User: The target is thiamine diphosphokinase from an unclassified Wolbachia: MMQNLHEAFHNHVQCCSIQQQYRSIVVLNGEIPDSSFFKQGIPIIAVDGGANRLLSIDVQPNFVIGDLDSISPNLRTGLSTVYLPDQDYCDFSKAMAHLKTIKLLPSIITGITGGAIDHILQNINVFLSTGSIFYTPAPPMVGYILKKVLPIFLRRKILKYPYLVYRELKYQLKD
The starting minibinder has 63 residues: VIQFYIMQEPRPDPDVPGGLIIYVYILERDEDGNISIIDEERFRISSEEDMEDYQKFFDDLLN

Predicted starting complex, target first:
């Protein structure tokens, strides 16, 4: 039972992927899953030091967006890079805009945590404009943008769904 | 206003042998850019029917 439900956690991610075809994996300079996560048959794009994270687990990104100075010199050979010169935006934001123009969105974003809290919050703010999902390995978590969030008064009308009863009880203090 | 959720890896349900609890946090970014947790959901899963109900609920929210 428990191993089947642990497998169901991974299937939940795949079920969402079936309903929305993710076109790439985007890797930031934070904590990333092991190499098996990257065997999904879609392009792998590193942002800045995300390239170092991938190479440390023997995964070759399809290309790197950002400044090569953060990449170890002996690992730069064979990397395809894209430099985006706009100084008004962080590299992650510029990368996601670029991936939109080349039709590699929506993506699975990882490496979003593991840095300073202000960097994590900045990463989440960028994520929210992307139509993508994020995944963290430690602790294992998946982040999804909601497209259909029911108003509070409609939730009272929908109380016939058992799981919404829990939300009604917790939600009362925020109304 | 943009809402998103975070789902944690399922944990053993202490009250149901072989069952799992899935914790889901619903978060919101307001117009000022502040992120807050606005709700916490718990889904108790002890059968394939429970898993199908859980999956159907999130299919409705994501599509």
């Amino acid at each position: 039972m428990m191993q089947n439900l642990h497998e169901a956690f991974h299937n939940h991610v795949q079920c969402c992927s079936i309903q929305q075809q993710y076109r790439s994996i985007v890797v930031l300079n934070g904590e990333i899953p092991d190499s098996s996560f990257f065997k999904q048959g879609i392009p792998i794009i590193a942002v800045d030091g995300g390239a170092n994270r991938l190479l440390s687990i023997d995964v070759q990104p399809n290309f790197v967006i950002g400044d090569l100075d953060s990449i170890s010199p002996n690992l730069r050979t064979g990397l395809s890079t894209v430099y985006l010169p706009d100084q008004d935006y962080c590299d992650f934001s510029k990368a996601m805009a670029h991936l939109k123009t080349i039709k590699l969105l929506p993506s699975i974003i990882t490496g979003i945590t593991g840095g300073a809290i202000d960097h994590i919050l900045q990463n989440i703010n960028v994520f929210l404009s992307t139509g993508s999902i994020f995944y963290t390995p430690a602790p294992p978590m998946v982040g999804y943008i909601l497209k259909k969030v029911l108003p509070i008064f409609l939730r009272r009308k929908i109380l016939k769904y058992p799981y919404l009863v829990y939300r009604e009880l917790k939600y009362q203090l925020k109304d | 206003v943009i809402q998103f959720y975070i789902m944690q890896e399922p944990r053993p349900d202490p009250d149901v042998p072989g069952g799992l609890i899935i914790y889901v946090y619903i978060l919101e970014r307001d117009e000022d850019g502040n992120i807050s947790i606005i709700d916490e959901e718990r889904f108790r899963i002890s059968s394939e029917e429970d898993m199908e109900d859980y999956q159907k609920f999130f299919d409705d929210l994501l599509n």
Where does it sit?

Advisor: Its first strand pairs with the target backbone at V142, Y144 and L146, while its side chains reach target helix residues F9, H12, I124 and L128. All structures and binding effects here are computed estimates that experiments would have to confirm.

User: Binder Y54, in the helix, rests against target H12. How would you describe the impact of Y54R on binding?

Advisor: Negligible, the predictions suggest. The variant cannot be placed reliably, so arginine's contacts are unknown. The starting design remains the baseline.

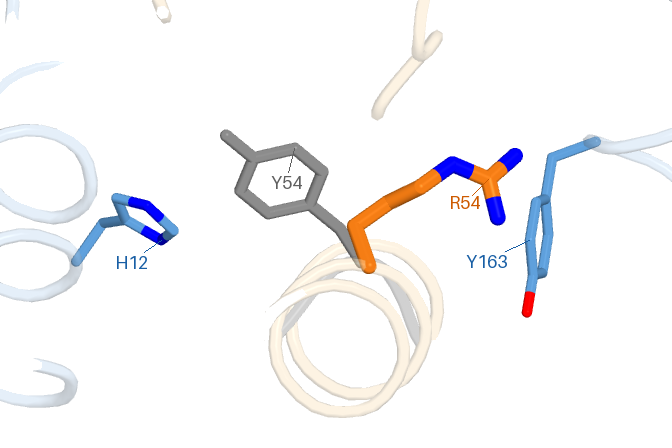
Y54R overlaid on the earlier pose, with the old side chain gray, the new one orange, and target H12 and Y163 blue. In every panel, a dashed line is a polar contact in that particular model; the text counts only contacts that most of the models share.

User: First-strand M7 touches target F9 and H12. Is the binder improved by M7V?

Advisor: It appears so in the models, and M7V enters the baseline. Valine keeps the backbone bond to target V142 and, in a shifted pose, meets H12 and Y144. Its short, branched side chain probably suits a paired strand.

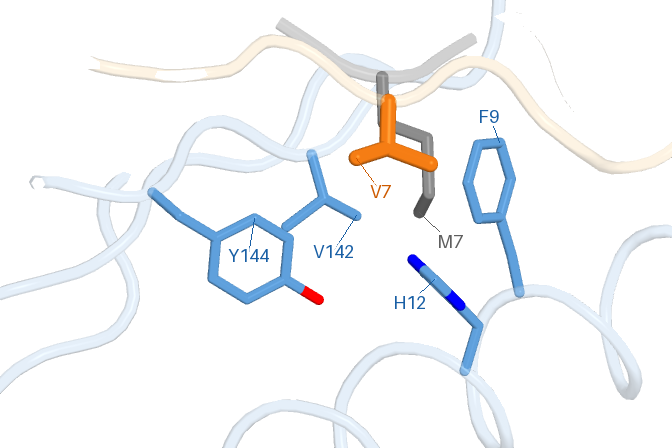
M7V with target F9, H12, V142 and Y144.

User: Binder loop residue E9 contacts target F9 and P140, and helix residue Q55 touches target C15. Does E9F with Q55W impair binding?

Advisor: Yes, predicted binding is impaired, and both are dropped. No dependable pose emerges. Added bulk may be responsible, but neither substitution can be singled out.

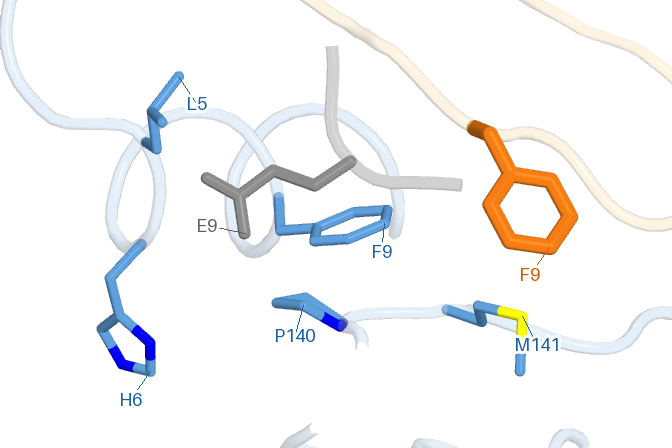
E9F overlaid on the earlier pose, near target H6, F9 and P140.

User: In the first strand, Y5 touches target L146 and Q8 touches target M141. Good or bad for binding: Y5A with Q8P?

Advisor: Good, by a large predicted margin, and both are kept. Alanine retains the backbone bond to target Y144, while proline touches target M141 and accepts a backbone hydrogen bond from H12. The pose shifts, bringing binder I26 onto target L146 and binder F58 onto target Y144. Removing the tyrosine ring may allow closer seating, though proline could matter as much.

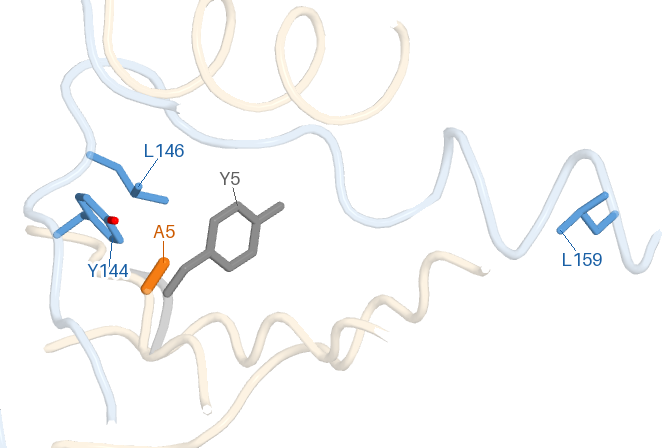
Y5A with target Y144, L146 and L159.

User: Third-strand G33 has no lasting target contact. How does G33N change affinity?

Advisor: It probably leaves predicted affinity unchanged, so the baseline stands. Asparagine only grazes target N125, apparently too lightly to matter.

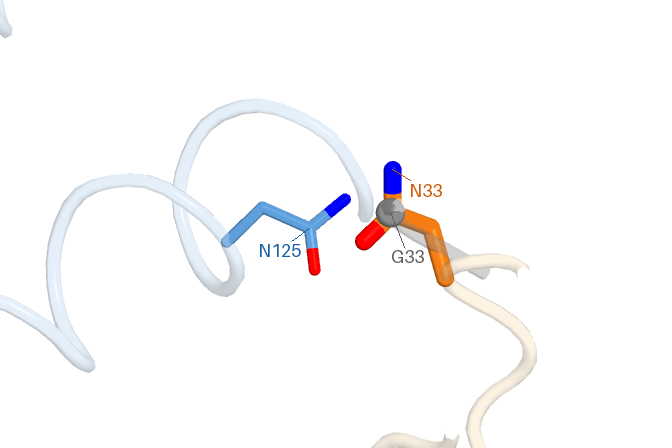
G33N with target N125.

User: First-strand Q3 touches target L146 and V149 and hydrogen-bonds to the backbone of L150. Binder F57, in the helix, has no regular target partner. How would you describe the impact of Q3W with F57W?

Advisor: Positive, according to the predictions, and both carry forward. Binder W3 keeps the packing and the backbone pairing with target L146, but loses the L150 bond. Its ring plausibly suits those nonpolar neighbors. Binder W57 makes no lasting contact, though it could help indirectly.

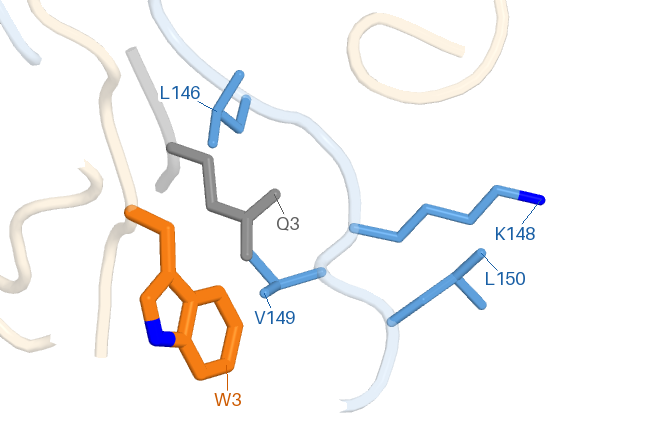
Q3W with target L146, V149 and L150.

User: Binder V7 pairs with target V142 and leans on Y144. Is the binder improved by V7Y?

Advisor: It appears not; predicted binding worsens sharply, so valine stays. Tyrosine keeps the backbone bond and reaches target F9, H12 and V142, but leaves Y144. The rigid ring may push the strand out of its preferred seat.

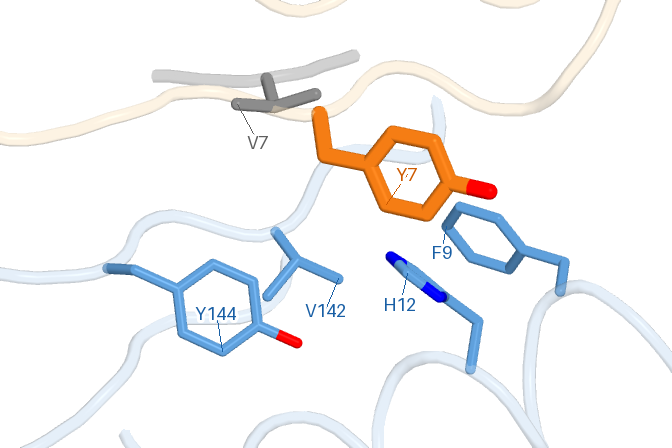
V7Y with target F9, H12, V142 and Y144.

User: Binder W3 lies against target L146 and V149, and binder E9 against target F9 and P140. Does W3E with E9V impair binding?

Advisor: Yes, modelled binding is severely impaired, and neither is kept. There is no trustworthy pose. Placing a charge beside nonpolar residues is a plausible cause, but valine may contribute.

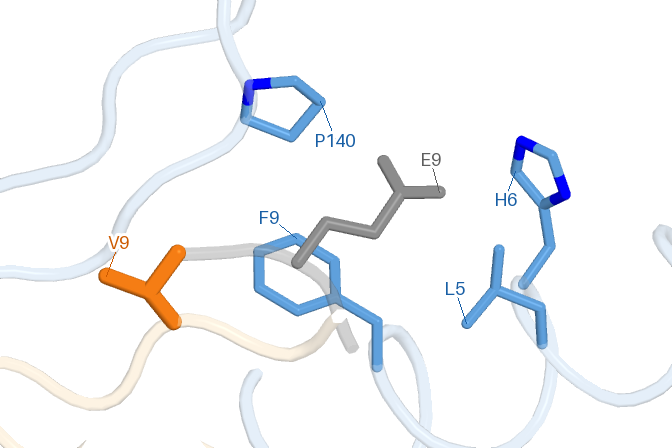
E9V overlaid on the earlier pose, near target F9 and P140.

User: At that same loop position, beside target F9 and P140, is E9S good or bad for binding?

Advisor: Neither, as computed, so the baseline keeps E9. Serine preserves both contacts and the backbone bond to target P140, suggesting that the charge is dispensable.

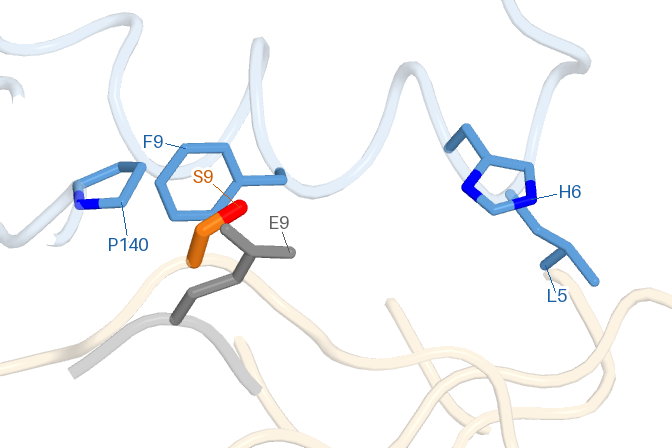
E9S with target H6, F9 and P140.

User: First-strand F4 sits against target I124 and L128, and loop residue P10 against target F9. How does F4Y with P10W change affinity?

Advisor: It is expected to lower it greatly, and the pair is discarded. With the pose uncertain, either a hydroxyl among hydrocarbons or the loss of proline's rigidity could be responsible.

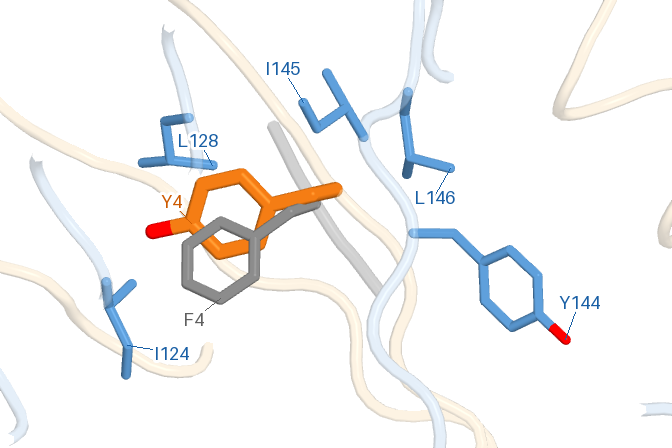
F4Y overlaid on the earlier pose, near target I124 and L128.

User: Second-strand I26 touches target L146 and I152. What is the impact of combining I26W with F4Y, beside target I124 and L128?

Advisor: Strongly negative in the predictions, so the baseline holds. Again no clear pose emerges. The shared F4Y is suspect, though tryptophan might also crowd the interface.

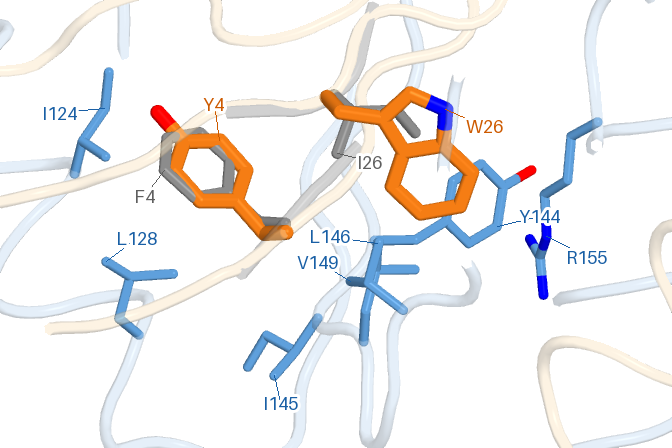
F4Y and I26W overlaid on the earlier pose, near target I124, L128 and L146.

User: Third-strand E41 only brushes target I152, R155 and R156. Is the binder improved by E41M?

Advisor: It appears so computationally, and this variant becomes the baseline. Methionine has no persistent target contact. As the pose shifts, binder L61 trades packing against target L146 for a backbone bond with K147. These contacts do not clearly explain the gain.

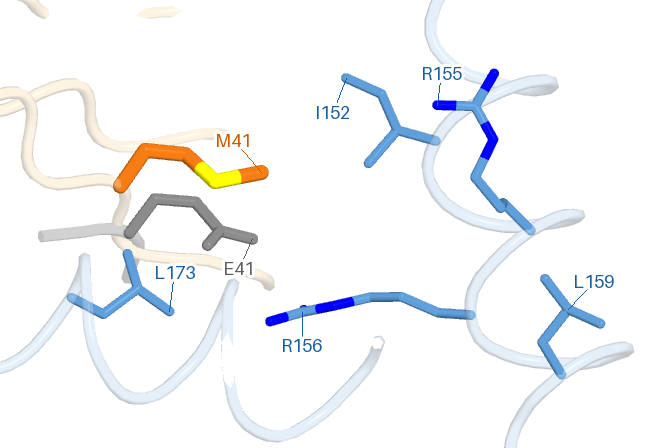
E41M with target I152, R155 and R156.

User: Binder F4 still meets target I124 and L128. Does F4Y alone impair binding?

Advisor: Yes, predicted binding is impaired, so phenylalanine stays. Tyrosine touches the same residues, but the pose moves and binder L61 loses its bond to target K147. The hydroxyl probably gives up water without finding a partner on this nonpolar patch.

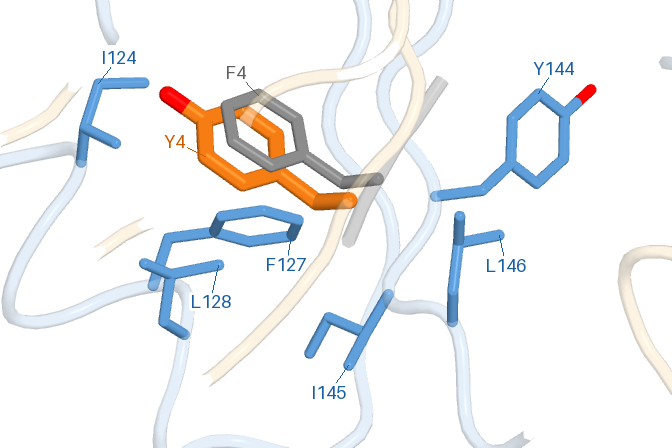
F4Y with target I124, F127 and L128.

User: In the binder helix, F58 touches target Y144, and L61 has that backbone bond to target K147. Good or bad for binding: F58M with L61W?

Advisor: Very bad, the models indicate, and neither carries forward. Both contacts survive, and tryptophan adds packing along target K148 through P151, so the contacts alone do not explain the loss. Giving up the aromatic ring at binder position 58, or shifting to accommodate tryptophan, may be costly.

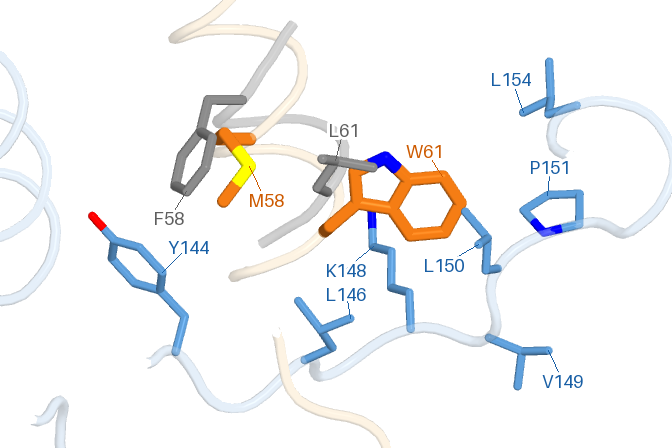
L61W and F58M with target Y144, K148, V149, L150 and P151.

User: Binder A5 pairs with target Y144 and touches L146, while third-strand R42 skims target Y171. How does A5V with R42N change affinity?

Advisor: It is predicted to lower it steeply, leaving the baseline unchanged. Valine keeps alanine's contacts and asparagine has no stable ones, but binder I26 leaves target L146 and binder L61 loses its bond to target K147. Valine may wedge the surfaces apart, although R42N cannot be excluded.

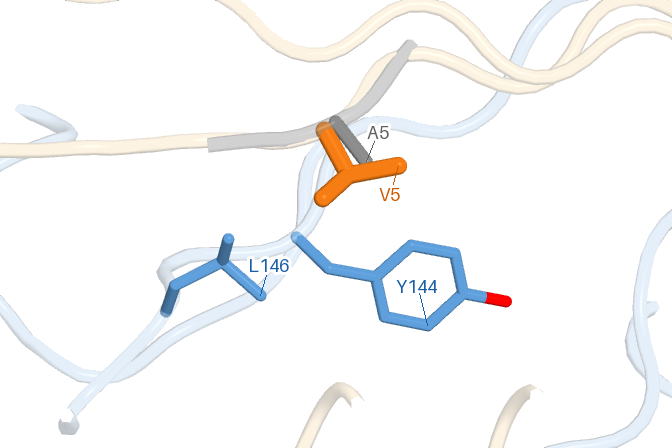
A5V with target Y144 and L146, the old binder overlaid on the new pose.

User: Second-strand R29 hydrogen-bonds to both the side chain and backbone of target N125 and touches L128. Binder F58 rests on target Y144. How would you describe the impact of R29K with F58V?

Advisor: Very negative, as modelled, so both are dropped. Lysine keeps the side-chain bond to target N125 but loses the backbone one, and valine still touches target Y144. Arginine's forked tip probably bridges better, and phenylalanine offers more surface, but the effects cannot be separated.

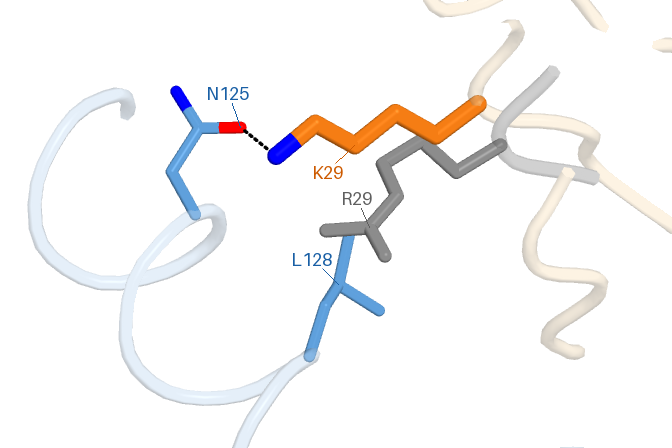
R29K with target N125 and L128.

User: Which design is best overall?

Advisor: The one carrying Q3W, Y5A, M7V, Q8P, E41M and F57W. It has a confidently modelled interface and is predicted to bind far better than the start.
Its sequence is: VIWFAIVPEPRPDPDVPGGLIIYVYILERDEDGNISIIDEMRFRISSEEDMEDYQKWFDDLLN

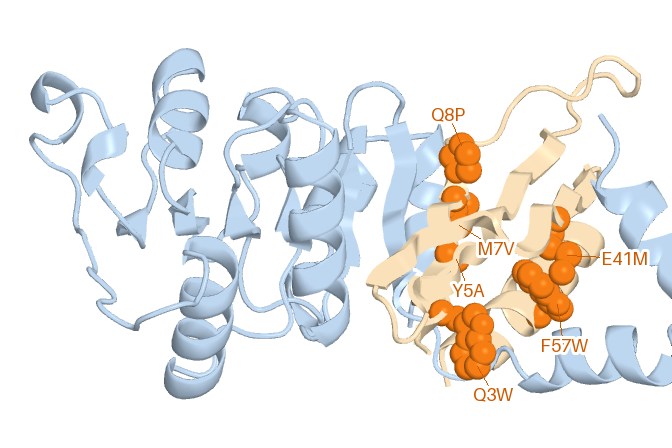
The final complex, with the target pale blue, the binder pale orange and the substituted side chains as orange spheres.

User: What does this target want from a binder?

Advisor: The predictions favor a strand paired with target V142, Y144 and L146. The clearest side-chain preferences are phenylalanine at binder position 4, against target I124 and L128, and compact valine at binder position 7. Methionine at binder position 41 also helps, for unclear reasons, while position 9 accepts glutamate or serine.

Less firmly, because the evidence comes from paired substitutions, they favor binder W3 beside target L146 and V149, small A5 together with P8 in the binder strand, binder R29 gripping target N125, and binder F58 on target Y144.

They argue against tyrosine at binder positions 4 and 7 and, tentatively, against a negative charge at 3 or extra bulk at 5, 26 and 61. Touching more of this target does not by itself improve predicted binding.